The target's sequence: MEQFTNPEIKRMQEENAKAAEEQREMLLTQILTPQAKERLGRVALVKEEKAREVEKTLLTLAMNRQLPGKVSEDQLIAMLEKAETSQKSLKIVRRKGFDSDSDDLEGL
The starting binder's sequence: SPAEEEIRWLERMIEWIEDRIREAREQGDSEESRRQIRILENILRPLKRNLERTKKLLKLMRRQQ

Our target is programmed cell death protein 5 from the ciliate Stentor coeruleus, possibly just one domain of it. The binder is a 65-residue minibinder that meets it with two helices. Every structure and every outcome here is a model's prediction; nothing has been measured in a laboratory.

Where do the two proteins meet? Mostly on helices of the target. The binder's helix 1 brings Trp9, Met13, Trp16 and Ile17 to an oily patch that includes the target's Leu27, Leu59 and Met63. Around it sit polar links: binder Arg12 hydrogen-bonds to the target's Asn64, Arg20 to Gln30, and Asp19 and Glu23 form salt bridges with Arg65.

The binder's helix 2 lies along another stretch of the target. Ile43 sits near the target's Met26 and Gln30, Leu47 near Gln23, Arg53 near Asn16, Lys56 and Leu57 near Met12, and Leu60 and Gln64 near Ile9. We change this binder step by step, always comparing with the best version so far, which we call the parent.

## Round 1: Ile43Thr

Would you say the Ile43Thr variant, on helix 2, is a gain or a loss for binding? Seemingly a loss, and the model expects a large one. The parent stays as it is. Ile43 rests against the target's Met26 and Gln30, and its backbone hydrogen-bonds to Gln23. Thr43 only grazes Met26, Leu27 and Gln30, and the backbone bond is gone. Threonine is smaller and more polar, which probably suits Met26 less well.

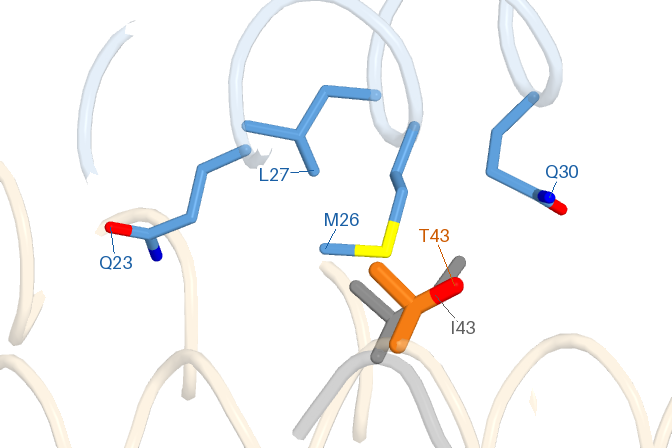
Ile43Thr, with the old side chain in gray, the new one in orange, and the target's Gln23, Met26, Leu27 and Gln30 in blue. Throughout, dashed lines are the polar contacts of just the one model drawn; the discussion ignores those that don't recur across predictions.

## Round 2: Arg53Asn

If we make Arg53Asn, further along helix 2, do we lose affinity? No, predicted affinity is kept, and so is the parent. Arg53 lies against the target's Asn16, while the shorter Asn53 makes only slight contact with Asn16 and Met12. Elsewhere, binder Gln36 picks up a hydrogen bond to the target's Gln30. Perhaps the arginine's contact is worth little to begin with.

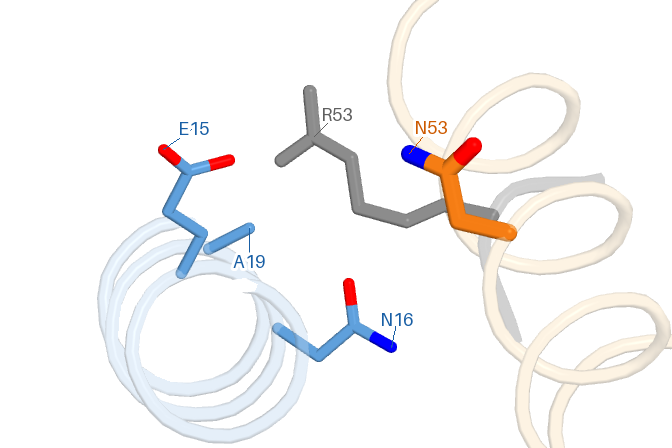
Arg53Asn beside the target's Glu15, Asn16 and Ala19.

## Round 3: Leu47Asn with Met61Leu

What happens to binding when Leu47Asn and Met61Leu, both on helix 2, go in together? It likely goes down, by a clear margin, so neither swap is carried forward. Asn47 still packs against the target's Gln23, as Leu47 does. Leu61 settles against Ile9, which Met61 only brushes. On contacts alone this looks no poorer, so they don't explain the drop, and the pair can't tell us which swap is to blame.

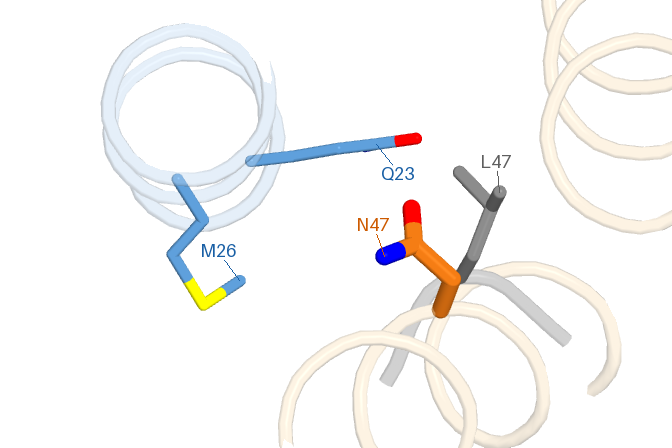
Leu47Asn beside the target's Gln23 and Met26.

## Round 4: Lys56Ala

Is binding gained or reduced with Lys56Ala, on helix 2? Neither; the prediction is unchanged, and the parent keeps its lysine. Lys56 lies along the target's Met12, and the much smaller Ala56 scarcely reaches it. Binder Leu60 also loses its hold on Met12, while Gln36 gains a hydrogen bond to the target's Gln30. It seems this edge of the interface can spare some contact.

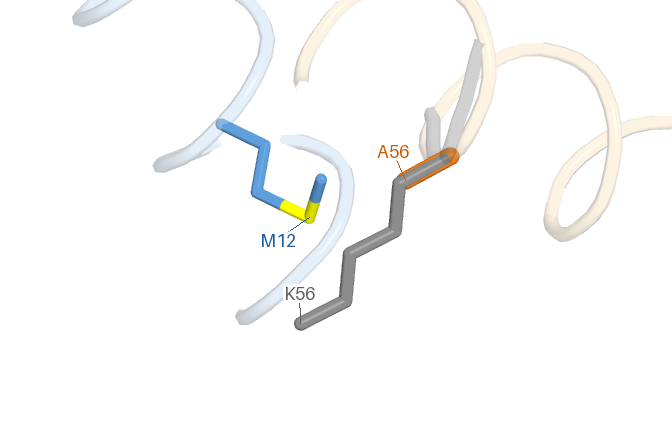
Lys56Ala beside the target's Met12.

## Round 5: Gln36Tyr with Gln64Tyr

Now two tyrosines at once, toward opposite ends of helix 2: is the Gln36Tyr and Gln64Tyr variant a gain or a loss? Seemingly a loss, and a large one by the model's reckoning. The parent stands. In it, Gln64 packs against the target's Ile9, and Gln36 has no steady partner. With both tyrosines in, the model can't settle on a placement it trusts, so there are no new contacts to interpret. Nor can we say which tyrosine does the harm.

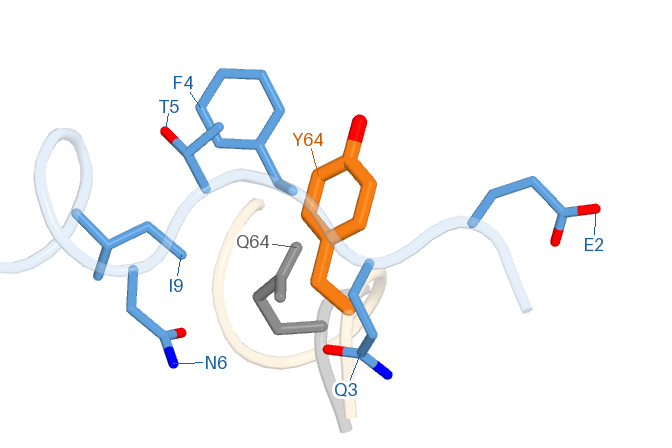
Gln64Tyr near the target's Glu2, Gln3, Phe4, Thr5, Asn6 and Ile9.

## Round 6: Leu57His

If we make Leu57His, on helix 2, do we lose affinity? Yes, predicted affinity falls, and steeply; the leucine stays in the parent. Leu57 packs on the target's Met12 and Gln13. His57 merely skims Gln13 and leaves Met12 alone. Binder Gln36 gains a hydrogen bond to the target's Gln30, but that doesn't make up the difference. Histidine is more polar than leucine, so it's probably a poorer partner for the oily Met12.

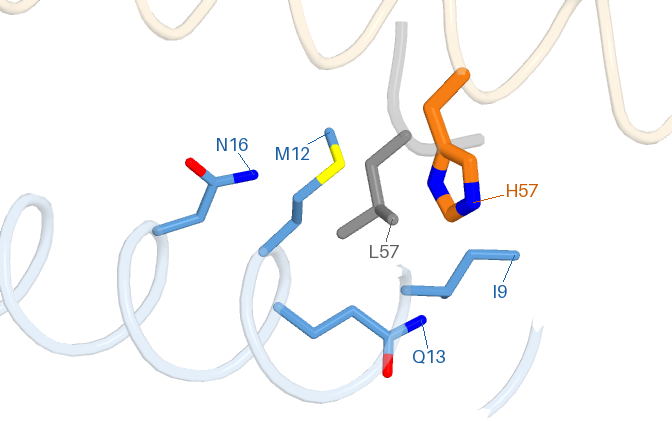
Leu57His beside the target's Ile9, Met12, Gln13 and Asn16.

## Round 7: Arg53Glu with Met61Gly

What happens to binding with Arg53Glu and Met61Gly, both on helix 2? It likely goes down, a long way, and both swaps are dropped. Glu53 touches the target's Asn16 only lightly, where Arg53 packs on it. Gly61 has no side chain and gives up Met61's faint contact with Ile9 and Gln13. Binder Leu60 also lets go of Met12, though Gln36 gains a hydrogen bond to Gln30. The losses look small beside the predicted drop, and the two swaps remain tangled together.

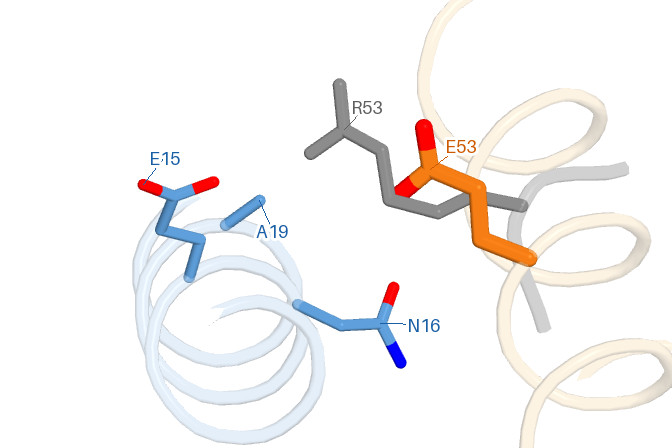
Arg53Glu beside the target's Glu15, Asn16 and Ala19.

## Round 8: Leu47Phe

Is binding gained or reduced with Leu47Phe, on helix 2? Reduced, and heavily, the model predicts; Leu47 stays. Yet look at the local contacts: Phe47 packs on the target's Gln23, as Leu47 does, and on Leu27 as well. Next door, Pro46 now packs on Gln23 and bonds to it through its backbone. Meanwhile binder Trp9 loses the target's Met63, and Lys56 loses Met12. Phenylalanine is bulkier than leucine, and that bulk may cost more elsewhere than it earns here.

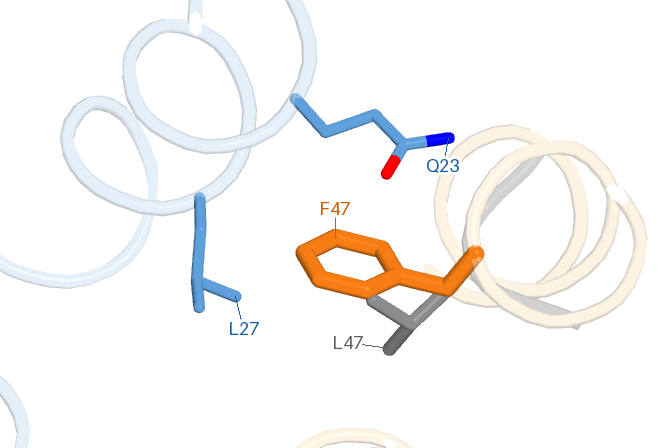
Leu47Phe beside the target's Gln23 and Leu27.

## Round 9: Thr54Asn

Is the Thr54Asn variant, on helix 2, a gain or a loss, in your view? Seemingly a gain, a clear one in the model, so Asn54 joins the parent. Thr54 just brushes the target's Asn16, whereas Asn54 packs on it and hydrogen-bonds to it. The price is that binder Lys56 and Leu60 no longer pack on Met12. Asparagine's polar side chain probably pairs well with another asparagine.

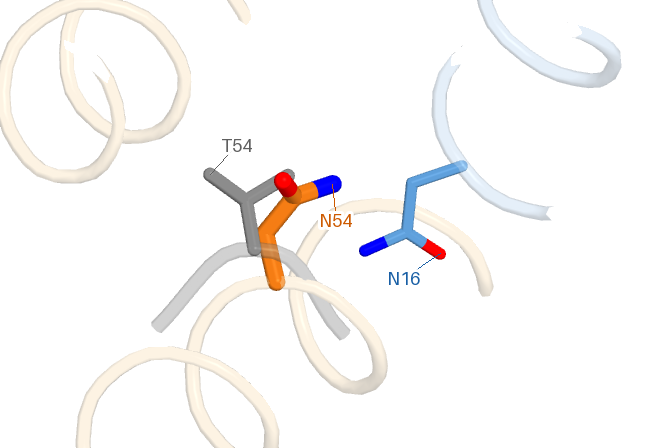
Thr54Asn beside the target's Asn16.

## Round 10: Met13Val with Pro46Phe

If we make Met13Val on helix 1 and Pro46Phe on helix 2, do we lose affinity? No, the model says we gain it, and clearly. Both swaps enter the parent. Val13 keeps the target's Leu27 and Met63 but drops Leu59. Pro46 hardly meets Gln23; Phe46 spreads over Ala19, Glu22, Gln23 and Met26. Elsewhere, binder Glu6 gains a hydrogen bond to Gln23, Gln36 gains one to Gln30, and Lys56 packs on Met12 again. The large, oily phenylalanine may well help, but the swaps come as a pair and share the credit.

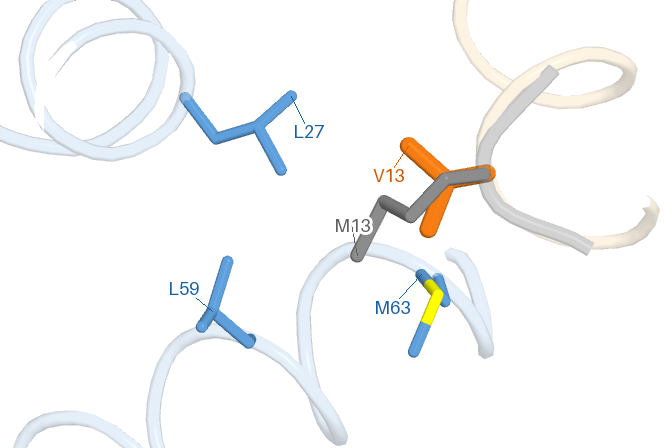
Met13Val beside the target's Leu27, Leu59 and Met63.

## Round 11: Lys56Glu

What happens to binding in the Lys56Glu variant, with its charge reversed on helix 2? It likely stays put, and the parent keeps Lys56. Both side chains pack on the target's Met12, and binder Trp9 gains contact with Leu59. Since Met12 carries no charge, the sign of the charge facing it may matter little.

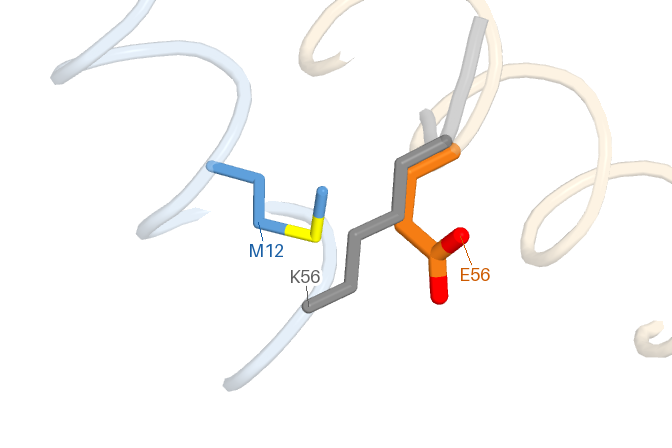
Lys56Glu beside the target's Met12.

## Round 12: Leu60Ala

Is binding gained or reduced with Leu60Ala, near the end of helix 2? Neither; the model sees no real change, and Leu60 stays. Leu60 packs on the target's Glu8 and Ile9. The smaller Ala60 keeps Ile9 and trades Glu8 for Phe4, while binder Leu57 loses Ile9. Holding on to Ile9 may be enough at this position.

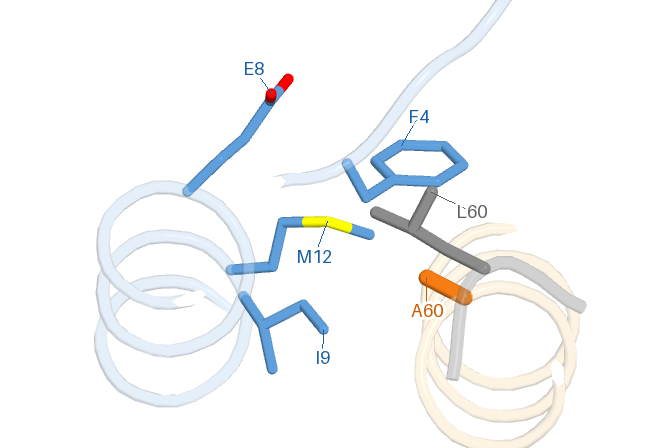
Leu60Ala beside the target's Phe4, Glu8, Ile9 and Met12.

## Round 13: Ile39Glu with Leu60Ala

Suppose Leu60Ala comes with Ile39Glu, also on helix 2: gain or loss? Seemingly neither; the prediction is a wash, and the parent is untouched. Ile39 barely meets the target's Gln30, while Glu39 hydrogen-bonds to it. Ala60 packs on Ile9 and Met12 where Leu60 packs on Glu8 and Ile9, and binder Leu57 again gives up Ile9. The new hydrogen bond brings no visible profit, though the pairing could hide a small one.

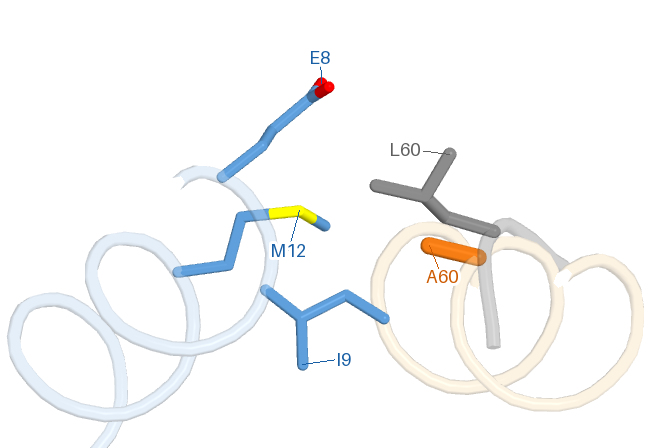
Leu60Ala beside the target's Glu8, Ile9 and Met12.

## Round 14: Asn42Tyr

If we make Asn42Tyr, on helix 2, do we lose affinity? No, predicted affinity is kept, but it doesn't rise either, so Asn42 remains. Asn42 only grazes the target's Met26, and the larger Tyr42 packs on it. At the far end of the helix, binder Gln64 gains a hydrogen bond to Asn6. The contacts improve and the prediction doesn't follow; nothing in them says why.

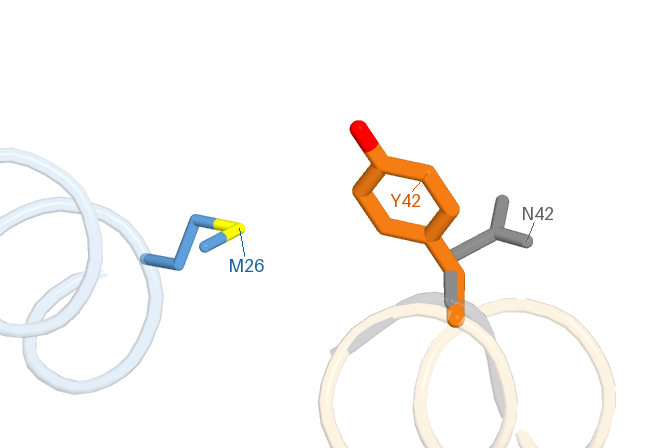
Asn42Tyr beside the target's Met26.

## Round 15: Ile43Lys

What happens to binding in the Ile43Lys variant, back at a position on helix 2 we've met before? It likely goes down, by a clear margin, and the parent keeps Ile43. Lys43 still packs on the target's Met26 and hydrogen-bonds to Thr29 and Gln30. Around it, binder Trp9 trades Leu27 for Leu59, Trp16 gains Gln30 and Leu47 gains Met26, while Gln36 loses its bond to Gln30 and Phe46 loses Ala19. Putting a charge where an oily side chain sits probably costs more than the new bonds return.

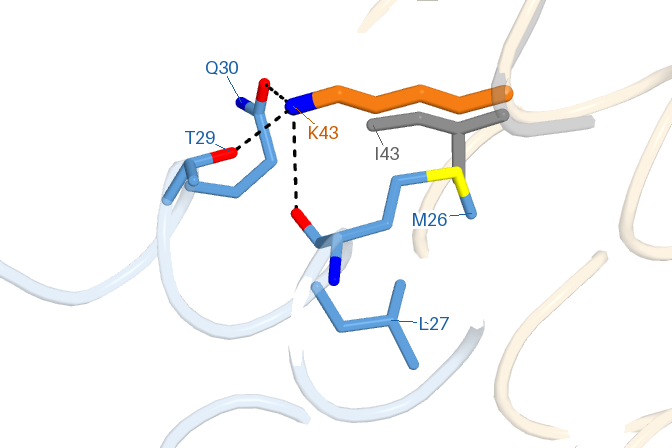
Ile43Lys beside the target's Met26, Leu27, Thr29 and Gln30.

## Round 16: Gln64Tyr

Is binding gained or reduced with Gln64Tyr alone, near the end of helix 2? Neither; it's predicted to be unchanged, and Gln64 stays. Gln64 packs on the target's Ile9. Tyr64 does too, and adds packing and a hydrogen bond to Asn6. Those extras seem to count for little at this end of the interface.

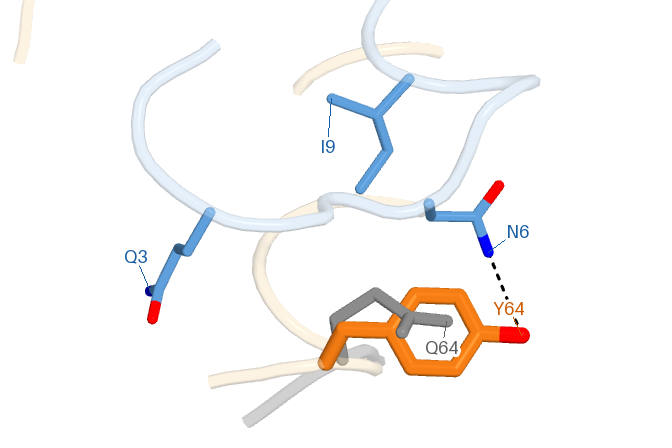
Gln64Tyr beside the target's Gln3, Asn6 and Ile9.

## Round 17: Ile43Lys with Gln64Tyr

Put Ile43Lys and Gln64Tyr together on helix 2: gain or loss? Seemingly a loss, a plain one in the model, so the parent holds. Lys43 again packs on the target's Met26 and bonds to Thr29 and Gln30, and Tyr64 packs on Ile9 but no longer reaches Asn6. Binder Trp9 gains Leu59, Trp16 gains Gln30 and Leu47 gains Met26; Ile17 loses Leu27, Gln36 its bond to Gln30, and Phe46 Ala19. Lys43 alone is also predicted to hurt, and Tyr64 alone is not, so the lysine is the likelier cause.

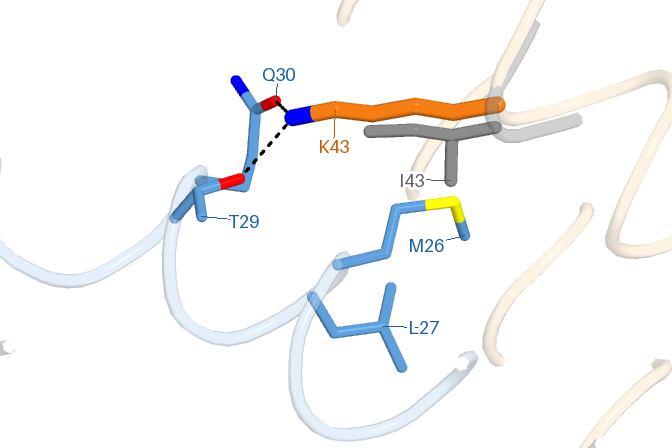
Ile43Lys beside the target's Met26, Leu27, Thr29 and Gln30.

## Round 18: Leu60Phe

If we make Leu60Phe, on helix 2, do we lose affinity? No, the model has it holding level, and Leu60 stays in the parent. Phe60 keeps the target's Glu8 and Ile9 and adds Met12, while binder Leu57 lets go of Ile9. A bigger side chain here may simply shift contact from one neighbor to another.

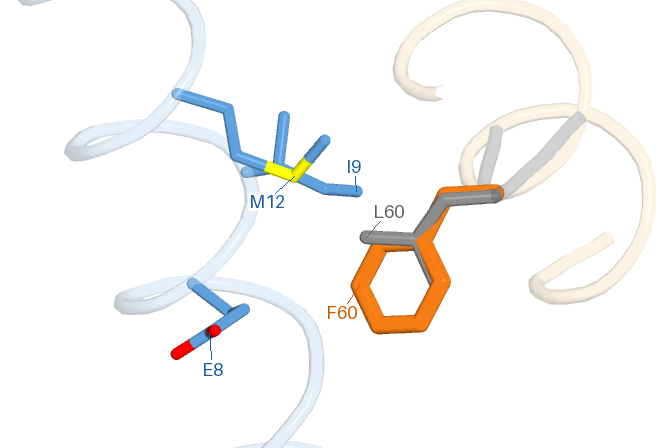
Leu60Phe beside the target's Glu8, Ile9 and Met12.

## Round 19: Asp19Gln with Leu57Lys

What happens to binding with Asp19Gln on helix 1 and Leu57Lys on helix 2? It likely goes down, clearly, and neither swap is kept. Asp19 forms a salt bridge with the target's Arg65; the uncharged Gln19 can't, and barely touches it. Leu57 packs on Ile9, Met12 and Gln13, but Lys57 keeps only Gln13. Binder Trp9 trades Leu27 for Leu59, and Met61 loses Ile9. Either swap could plausibly hurt, and this round doesn't separate them.

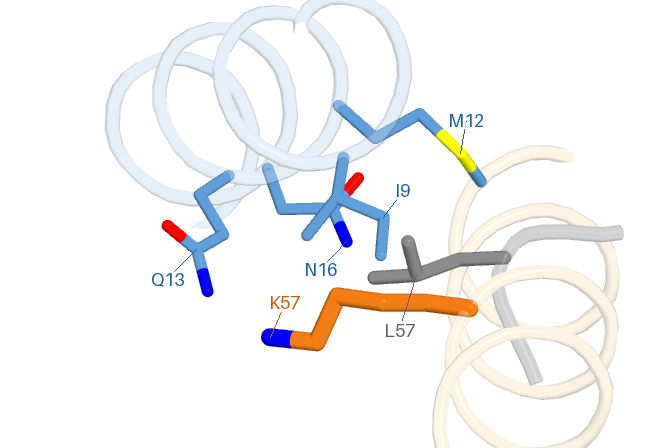
Leu57Lys beside the target's Ile9, Met12, Gln13 and Asn16.

## Where we end up

The best design is the parent from round 10, the start plus Thr54Asn, Met13Val and Pro46Phe. It's predicted to bind far better than the start, and the model is confident of its interface.

The final binder's sequence: SPAEEEIRWLERVIEWIEDRIREAREQGDSEESRRQIRILENILRFLKRNLERNKKLLKLMRRQQ

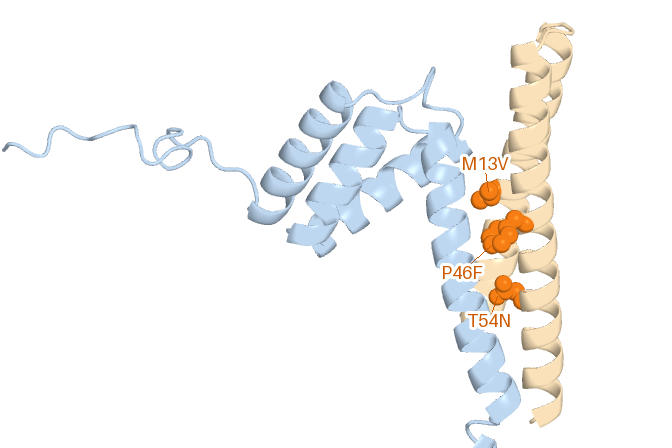
The whole final complex, with the target in pale blue, the binder in pale orange, and the side chains that differ from the start as orange spheres.

## What does this target want from a binder?

The predictions favor an oily core with well-placed polar contacts around it. On helix 1, Trp9, Val13, Trp16 and Ile17 cover the target's Leu27, Ile31, Ala62 and Met63. Of these only position 13 is ever changed, and only alongside Pro46Phe, so the others' importance is presumed.

On helix 2, keep position 43 oily: threonine and lysine are both predicted to hurt beside the target's Met26. Keep leucine at 57, facing Ile9, Met12 and Gln13; histidine alone costs a great deal, and lysine falls too, though in company with Asp19Gln. Keep leucine at 47 as well, since phenylalanine alone fares badly and asparagine does so beside Met61Leu.

Asparagine at 54 is the clearest single gain, meeting the target's Asn16. Phenylalanine at 46, over Ala19, Glu22, Gln23 and Met26, looks promising, but its credit is shared with Val13. Keeping Asp19 opposite Arg65 is sensible, though not tested alone.

Which positions are forgiving? Position 56 takes alanine or glutamate, 60 takes alanine or phenylalanine, 42 takes tyrosine, and 53 takes asparagine, all with little predicted change. Glutamate at 53 is tried only with Met61Gly, and that pair does badly. Tyrosine at 64 is tolerated alone in the later parent, which casts suspicion on Gln36Tyr in the failed double, without proving it.

What should we avoid? Polar or charged side chains at 43 and 57, extra bulk at 47, and the belief that more contacts always mean tighter binding. Several swaps here gain contacts while the prediction stays flat or falls.